# Side-chain swaps in a minibinder for a ribonuclease P protein

The target is the protein component of ribonuclease P from Planctomycetota, possibly a single domain of it. Ribonuclease P is the enzyme that trims the 5′ leader from precursor transfer RNAs.

Target sequence: MNSNRFPKSARLLKSDEFDRVFRRRCVVSDDLLVLHAERGLAEETRMGLVVSRKCGNAVVRNRWKRILREAFRLVRSELPQGLDLVIVPRRNGKPGAIPSLVAAQSSLSELVKRAAKKLASASK

The site spans helices, strands and loops, and combines hydrophobic phenylalanines and valines with charged residues, many of them arginines. The binder has 69 residues.

Starting design: DDSNSEFVRDIIAFIFELYIDAIDNPESRREFLRILDTMISEMKKRGDKRAEWVVKILEDLKKDVKKML

The two are predicted to dock like this:
Amino acid sequence: MNSNRFPKSARLLKSDEFDRVFRRRCVVSDDLLVLHAERGLAEETRMGLVVSRKCGNAVVRNRWKRILREAFRLVRSELPQGLDLVIVPRRNGKPGAIPSLVAAQSSLSELVKRAAKKLASASK
Amino acid sequence: DDSNSEFVRDIIAFIFELYIDAIDNPESRREFLRILDTMISEMKKRGDKRAEWVVKILEDLKKDVKKML
Repeated sequence: MNSNRFPKSARLLKSDEFDRVFRRRCVVSDDLLVLHAERGLAEETRMGLVVSRKCGNAVVRNRWKRILREAFRLVRSELPQGLDLVIVPRRNGKPGAIPSLVAAQSSLSELVKRAAKKLASASK
Repeated sequence: DDSNSEFVRDIIAFIFELYIDAIDNPESRREFLRILDTMISEMKKRGDKRAEWVVKILEDLKKDVKKML
């Protein structure tokens, strides 16, 4: 049941951590996700989720969380490291529509790379 | 205070999504600005430090979109 848990150190848990990422104002998006990024406090890239009631009922929201956590777990070693991320599902107009795991992996990988470039170009 | 953590987080995420839509869609910009004014007013009523920094973000987004009118 929980064989796919990823380490606590790879999660944003506290409101301060989410707020710090939002304050950076580094945001990228595609049809599936909105992704916020900031330089991280740890060596490993970490992620937090915001899955609001607009995504659906509790069942749909939990499925979104599960898919996004699994996608992150599968790609995290290949992502740019040292980032703190906040990931927000976009609605695609269909109630209960949840992306495939492959689509979520592809979206995450691409968005993180875009966000990392954006952060690097703002750095001086 | 438990009333703040997830609620404010959800509001910020929602506003950024609307902001992205307003950047992409000129027709929605004035409505976005009206929504933002309401949210700024609501956040100011809270009067805490977290609300203060959120208001700063919202006002910056407001300035960005106003320049596009």

The binder's first helix lays Arg9, Ile12, Ala13, Phe16 and Ile20 against the site, while its Glu17 and Asp21 form salt bridges with target Arg90. From the third helix, Arg50, Trp53 and Asp64 also reach the target.

Each design below applies one or two swaps to the working design, meaning the best one so far. All structures and effects on binding come from a prediction model, so they are plausible guesses rather than measurements.

## Arginine 50 to leucine

Does swapping arginine 50 to leucine undermine what the starting design does well? Yes, predicted binding falls sharply. Arg50, on the third helix, forms a salt bridge with target Asp19, whereas leucine finds no lasting contact. Losing that charge pair is the likely cause, and arginine stays.

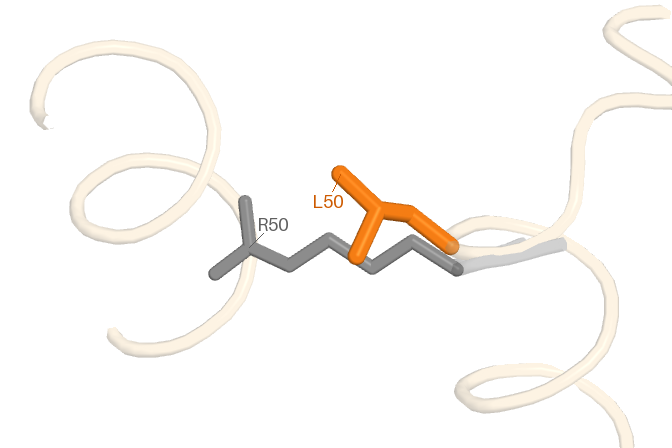
Arginine 50 to leucine, with the old binder laid onto the new pose; close-ups show old side chains in gray, new ones in orange and target residues in blue, though none is near enough here. These views use one predicted model apiece and draw its polar contacts as dashes; the discussion ignores those that don't recur across predictions.

## Methionine 39 to glycine

Is the design with methionine 39 changed to glycine predicted to bind worse? No, it's better. Neither residue keeps up any contact with the target from this second-helix position, so the contacts don't explain the gain. Gly39 joins the working design.

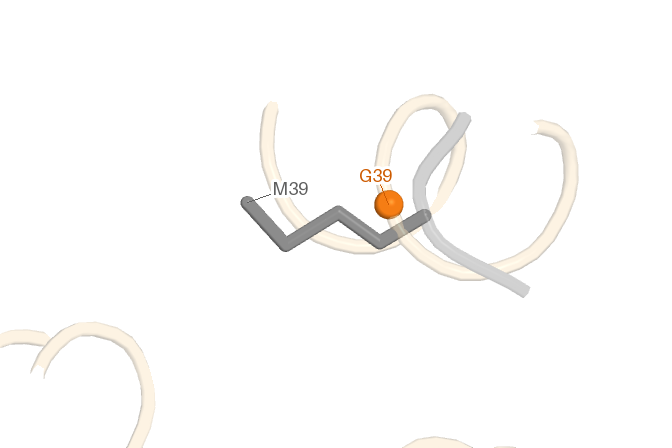
Methionine 39 to glycine, with no target residue close enough to draw.

## Arginine 9 to lysine, aspartate 21 to isoleucine

Would arginine 9 to lysine, with aspartate 21 to isoleucine, be a gain or a loss? A large predicted loss. On the first helix, Arg9 lies against target Phe18, Phe22 and Val50, and the shorter lysine misses Phe22. Uncharged isoleucine gives up Asp21's salt bridge to target Arg90. Either swap could be responsible, and neither is kept.

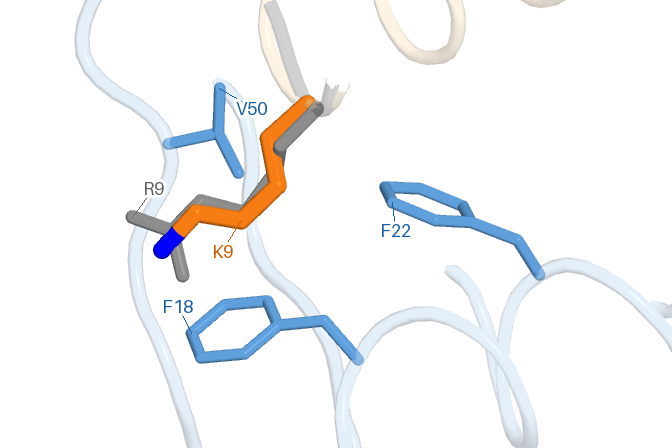
Arginine 9 to lysine, beside target Phe18, Phe22 and Val50.

## Isoleucine 12 to histidine

Should isoleucine 12 to histidine count as a downgrade? Yes, the prediction is a severe one. Ile12, on the first helix, rests against target Phe22. With histidine there, the binder can no longer be placed reliably on the target. A polar ring probably suits this hydrophobic spot poorly, and isoleucine remains.

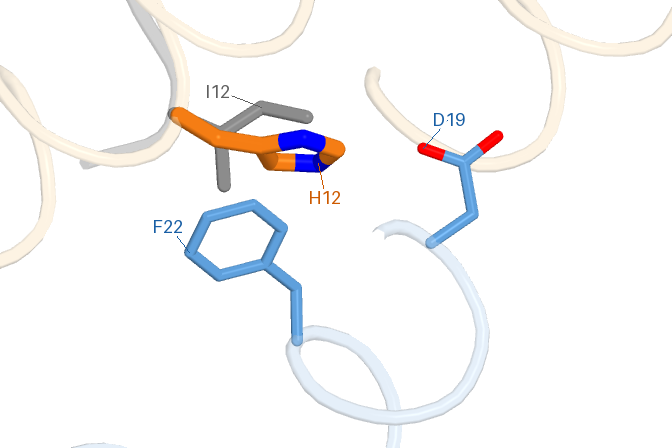
Isoleucine 12 to histidine, near target Asp19 and Phe22.

## Phenylalanine 16 to valine, glutamate 17 to arginine

Do phenylalanine 16 to valine and glutamate 17 to arginine undercut the working design? Yes, modelled binding is far worse. From the first helix, Phe16 contacts target Phe22, Arg25 and His36. Glu17 touches target Val34, pairs with Arg90 and Arg91, and hydrogen-bonds to the Arg91 backbone.

The new design has no dependable binding position and is dropped. Valine may be too small, or arginine may repel the target's arginines, but the effects can't be separated.

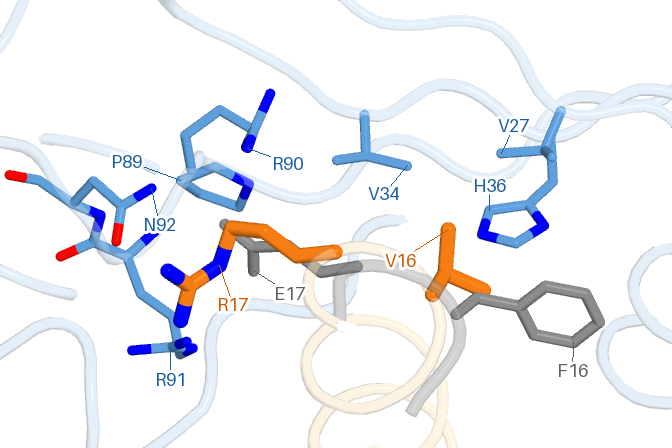
Phenylalanine 16 to valine and glutamate 17 to arginine, laid onto the earlier pose, with target residues including Val34, His36, Arg90 and Arg91.

## Isoleucine 20 to valine, tryptophan 53 to phenylalanine

Is binding expected to suffer with isoleucine 20 to valine and tryptophan 53 to phenylalanine? No, it improves. On the first helix, Val20 keeps target Val27 but lets go of Val34. On the third, Phe53 lies against target Asp19 and Arg23 as tryptophan does, minus the hydrogen bond to Asp19.

Binder Phe16 and Tyr19 now reach target Val27 too, so the smaller side chains may let the binder settle more snugly. Neither swap can be credited alone, and both carry forward.

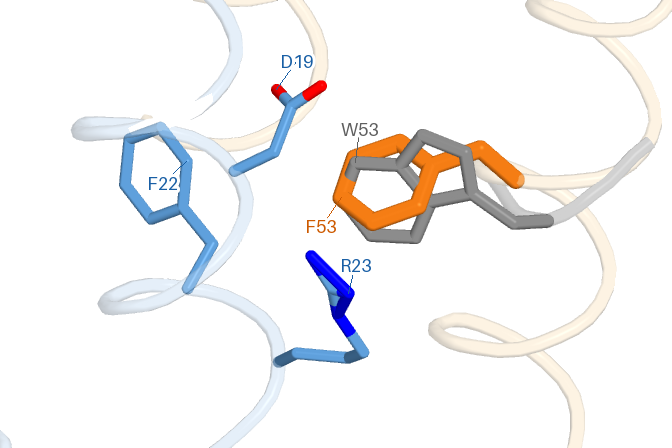
Tryptophan 53 to phenylalanine, with target Asp19, Phe22 and Arg23.

## Phenylalanine 14 to aspartate

Would phenylalanine 14 to aspartate help or hurt predicted binding? Neither one. This first-helix position trades a ring against target Arg91 for a salt bridge with target Lys54. The two interactions seem to be worth about the same, and Phe14 stays.

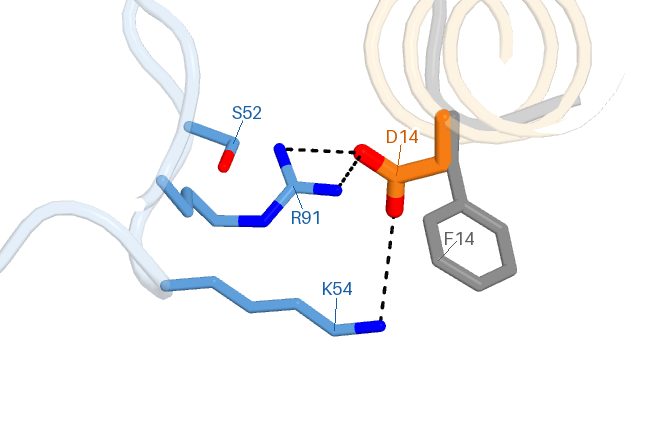
Phenylalanine 14 to aspartate, near target Ser52, Lys54 and Arg91.

## Aspartate 60 to alanine

Is aspartate 60 to alanine a step down? No, it is predicted to be essentially a lateral move. On the third helix, Asp60 forms a salt bridge with target Arg25, while alanine only touches that residue. The bridge appears dispensable, perhaps because binder Asp64 also pairs with Arg25. The working design keeps Asp60.

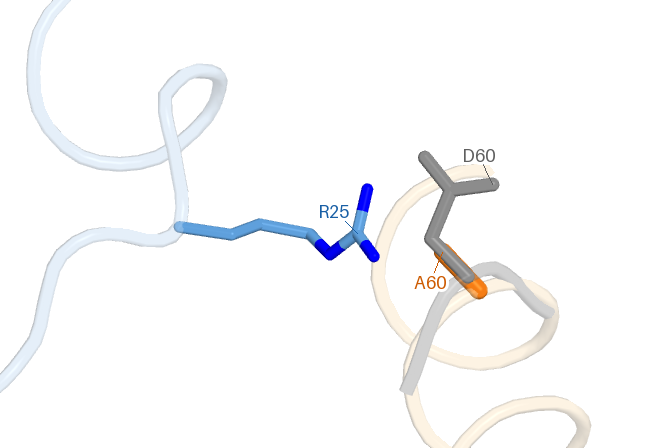
Aspartate 60 to alanine, beside target Arg25.

## Phenylalanine 14 to tyrosine, tyrosine 19 to aspartate

Do phenylalanine 14 to tyrosine and tyrosine 19 to aspartate undermine the interface? Yes, predicted binding drops steeply. In the working design, these first-helix rings meet target Arg91 and Val27, respectively. After the swaps, the binder's placement is uncertain. A charge beside hydrophobic Val27 is a plausible culprit, though the added hydroxyl at binder position 14 could also matter. Both swaps are discarded.

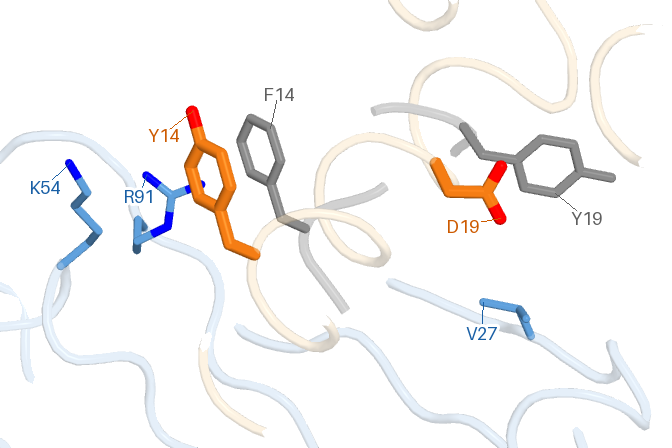
Phenylalanine 14 to tyrosine and tyrosine 19 to aspartate, with target Val27, Lys54 and Arg91.

## Glutamate 17 to glycine

Is the design with glutamate 17 changed to glycine a weaker predicted binder? Yes, it's worse. Glycine loses glutamate's salt bridge to target Arg90, its hydrogen bond to the Arg91 backbone and its contact with Val34. Those losses probably explain the decline, and glycine may also loosen the first helix. Glu17 is retained.

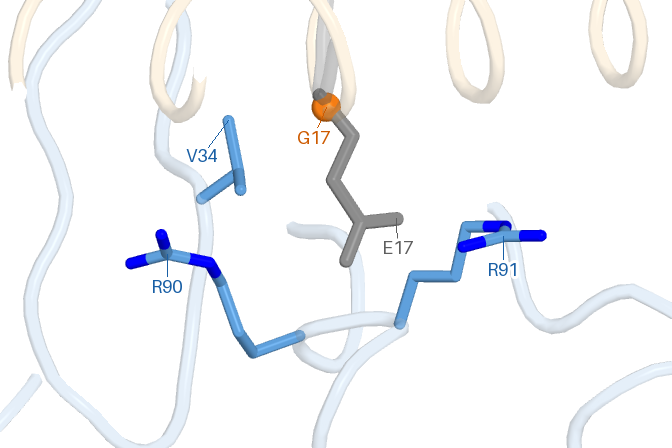
Glutamate 17 to glycine, with target Val34, Arg90 and Arg91.

## Tyrosine 19 to arginine

Would tyrosine 19 to arginine be a gain or a loss? A heavy loss in computed binding. Tyrosine leans on target Val27, while arginine finds no steady partner. Nearby, binder Val20 shifts from target Val27 to Ser29, and binder Phe16 loses target Phe22.

Tyr19 may therefore help seat the first helix, which would also fit the poor showing of the design with aspartate here. Tyrosine stays.

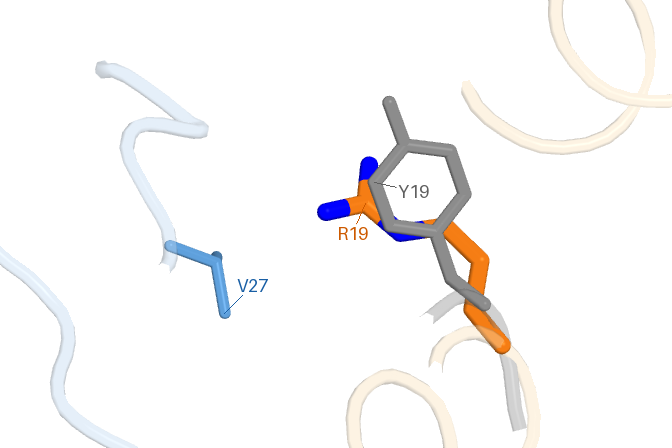
Tyrosine 19 to arginine, beside target Val27.

## Aspartate 10 to glutamate, lysine 56 to glutamate

Should aspartate 10 to glutamate, with lysine 56 to glutamate, be considered a downgrade? No, a predicted upgrade. On the first helix, the longer Glu10 keeps the contact with target Ser52 and adds a salt bridge to Arg53. On the third, Glu56 pairs with target Arg23, where lysine has no lasting contact.

Both swaps bring an acid to a target arginine, although their separate contributions are unknown. Both enter the working design.

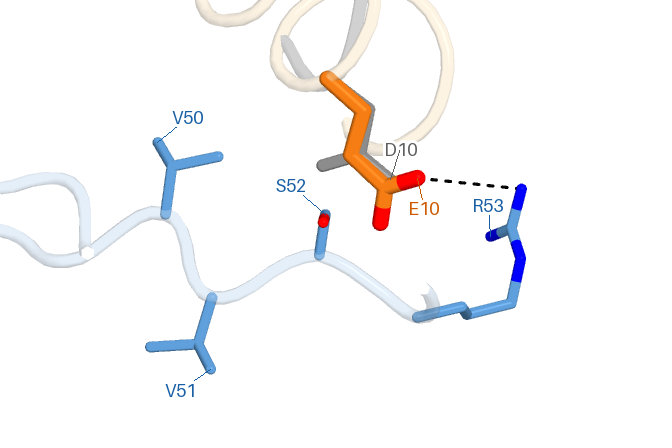
Aspartate 10 to glutamate, with target Val50, Val51, Ser52 and Arg53.

## Phenylalanine 14 to aspartate, isoleucine 15 to alanine

Do phenylalanine 14 to aspartate and isoleucine 15 to alanine erode predicted binding? No, the design keeps pace. Asp14 leaves target Arg91 for a hydrogen bond to Ser52 and a salt bridge to Lys54. Binder position 15 has no steady target contact either way.

Elsewhere, binder Glu17 stops resting against target Arg91, and binder Asp60 loses its bridge to target Arg25. Gains and losses may cancel, and neither swap is adopted.

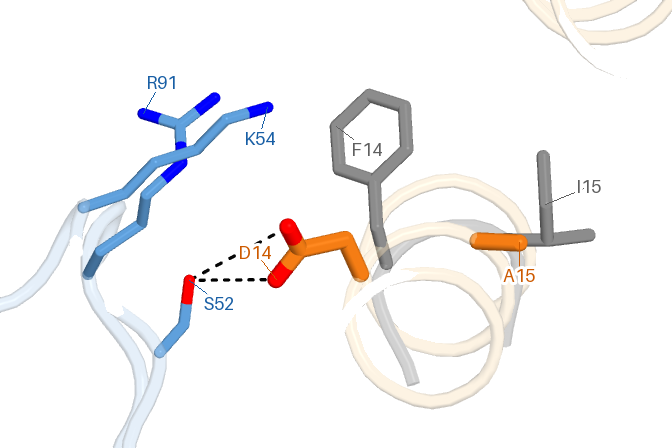
Phenylalanine 14 to aspartate and isoleucine 15 to alanine, near target Ser52, Lys54 and Arg91.

## Isoleucine 12 to leucine

Is modelled binding worse after swapping isoleucine 12 to leucine? No, the two designs are comparable. Leucine preserves the contact with target Phe22, and binder Leu61 picks up one with target Arg25. Set beside histidine, this suggests that hydrophobic character matters more here than exact branching. Ile12 remains.

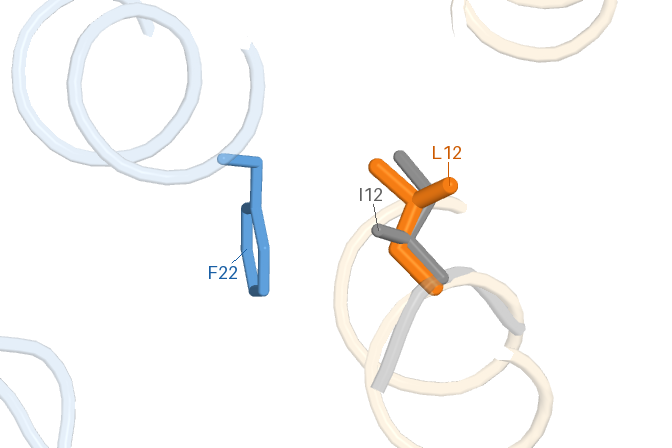
Isoleucine 12 to leucine, beside target Phe22.

## Serine 5 to proline, phenylalanine 14 to aspartate

Would serine 5 to proline, with phenylalanine 14 to aspartate, raise or lower predicted affinity? Neither one. Early in the first helix, Ser5 hydrogen-bonds to target Ser15, which proline only grazes. Asp14 pairs with target Lys54 while keeping the contact with Arg91, and binder Glu17 gains a salt bridge to that arginine. The new bridges may offset the lost hydrogen bond. The working design is unchanged.

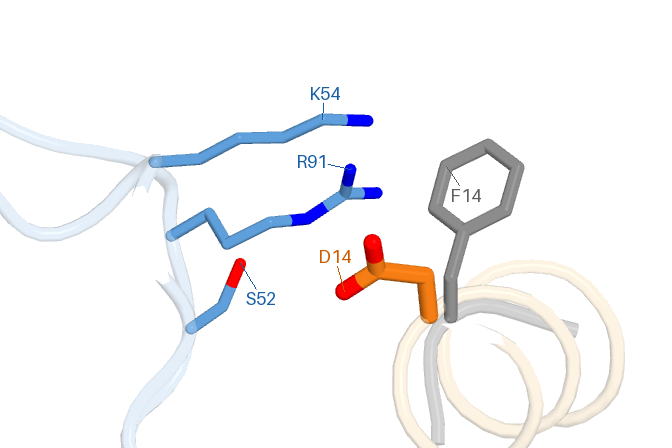
Phenylalanine 14 to aspartate, with target Ser52, Lys54 and Arg91.

## Serine 5 to proline, aspartate 60 to alanine

Do serine 5 to proline and aspartate 60 to alanine amount to a downgrade? No, the prediction is a sideways step. Pro5 sits against target Ser15 without serine's hydrogen bond, and Ala60 against target Arg25 without aspartate's salt bridge. Neither polar interaction seems essential, but the swaps are not carried forward.

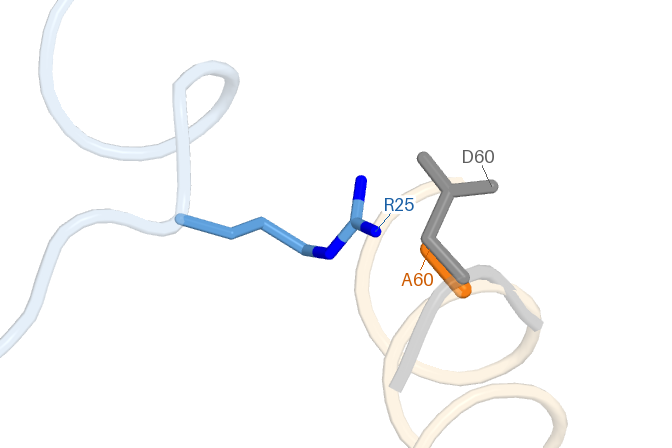
Aspartate 60 to alanine, next to target Arg25.

## What this target wants from a binder

The best design combines methionine 39 to glycine, isoleucine 20 to valine, tryptophan 53 to phenylalanine, aspartate 10 to glutamate and lysine 56 to glutamate. It is predicted to bind far better than the starting design, with a confidently modelled interface.

Final design: DDSNSEFVREIIAFIFELYVDAIDNPESRREFLRILDTGISEMKKRGDKRAEFVVEILEDLKKDVKKML

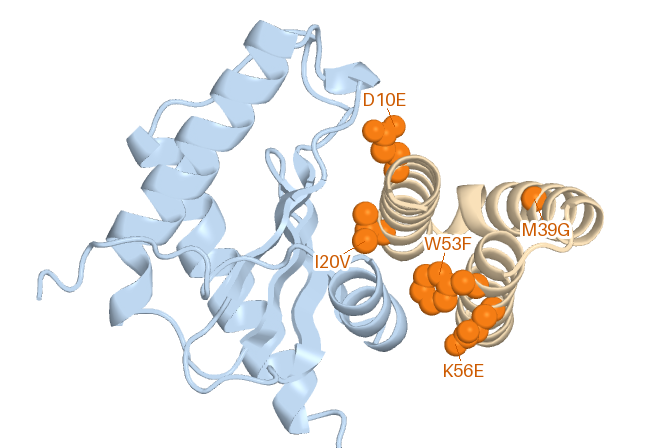
The whole final complex, with the target in pale blue, the binder in pale orange and side chains that differ from the start as orange spheres.

The predictions favor a first helix that covers the target's hydrophobic patch. That means isoleucine or leucine at binder position 12 against target Phe22, and tyrosine at 19 against target Val27. Binder Arg9, Phe16, Val20 and Phe53 also belong to the favored interface, though each is tested only in a paired swap.

They also favor complementary charges around that patch. The clearest cases are binder Arg50 with target Asp19 and binder Glu17 with target Arg90. Glutamates at binder positions 10 and 56, introduced together, add bridges to target Arg53 and Arg23. Not every salt bridge pays: aspartate at binder position 14 does about as well as phenylalanine, and alanine at 60 about as well as aspartate. Binder Gly39 is favored for reasons the contacts don't reveal.

The predictions argue against putting histidine at binder position 12, placing a charge at 19, or stripping the charged side chains from 17 and 50.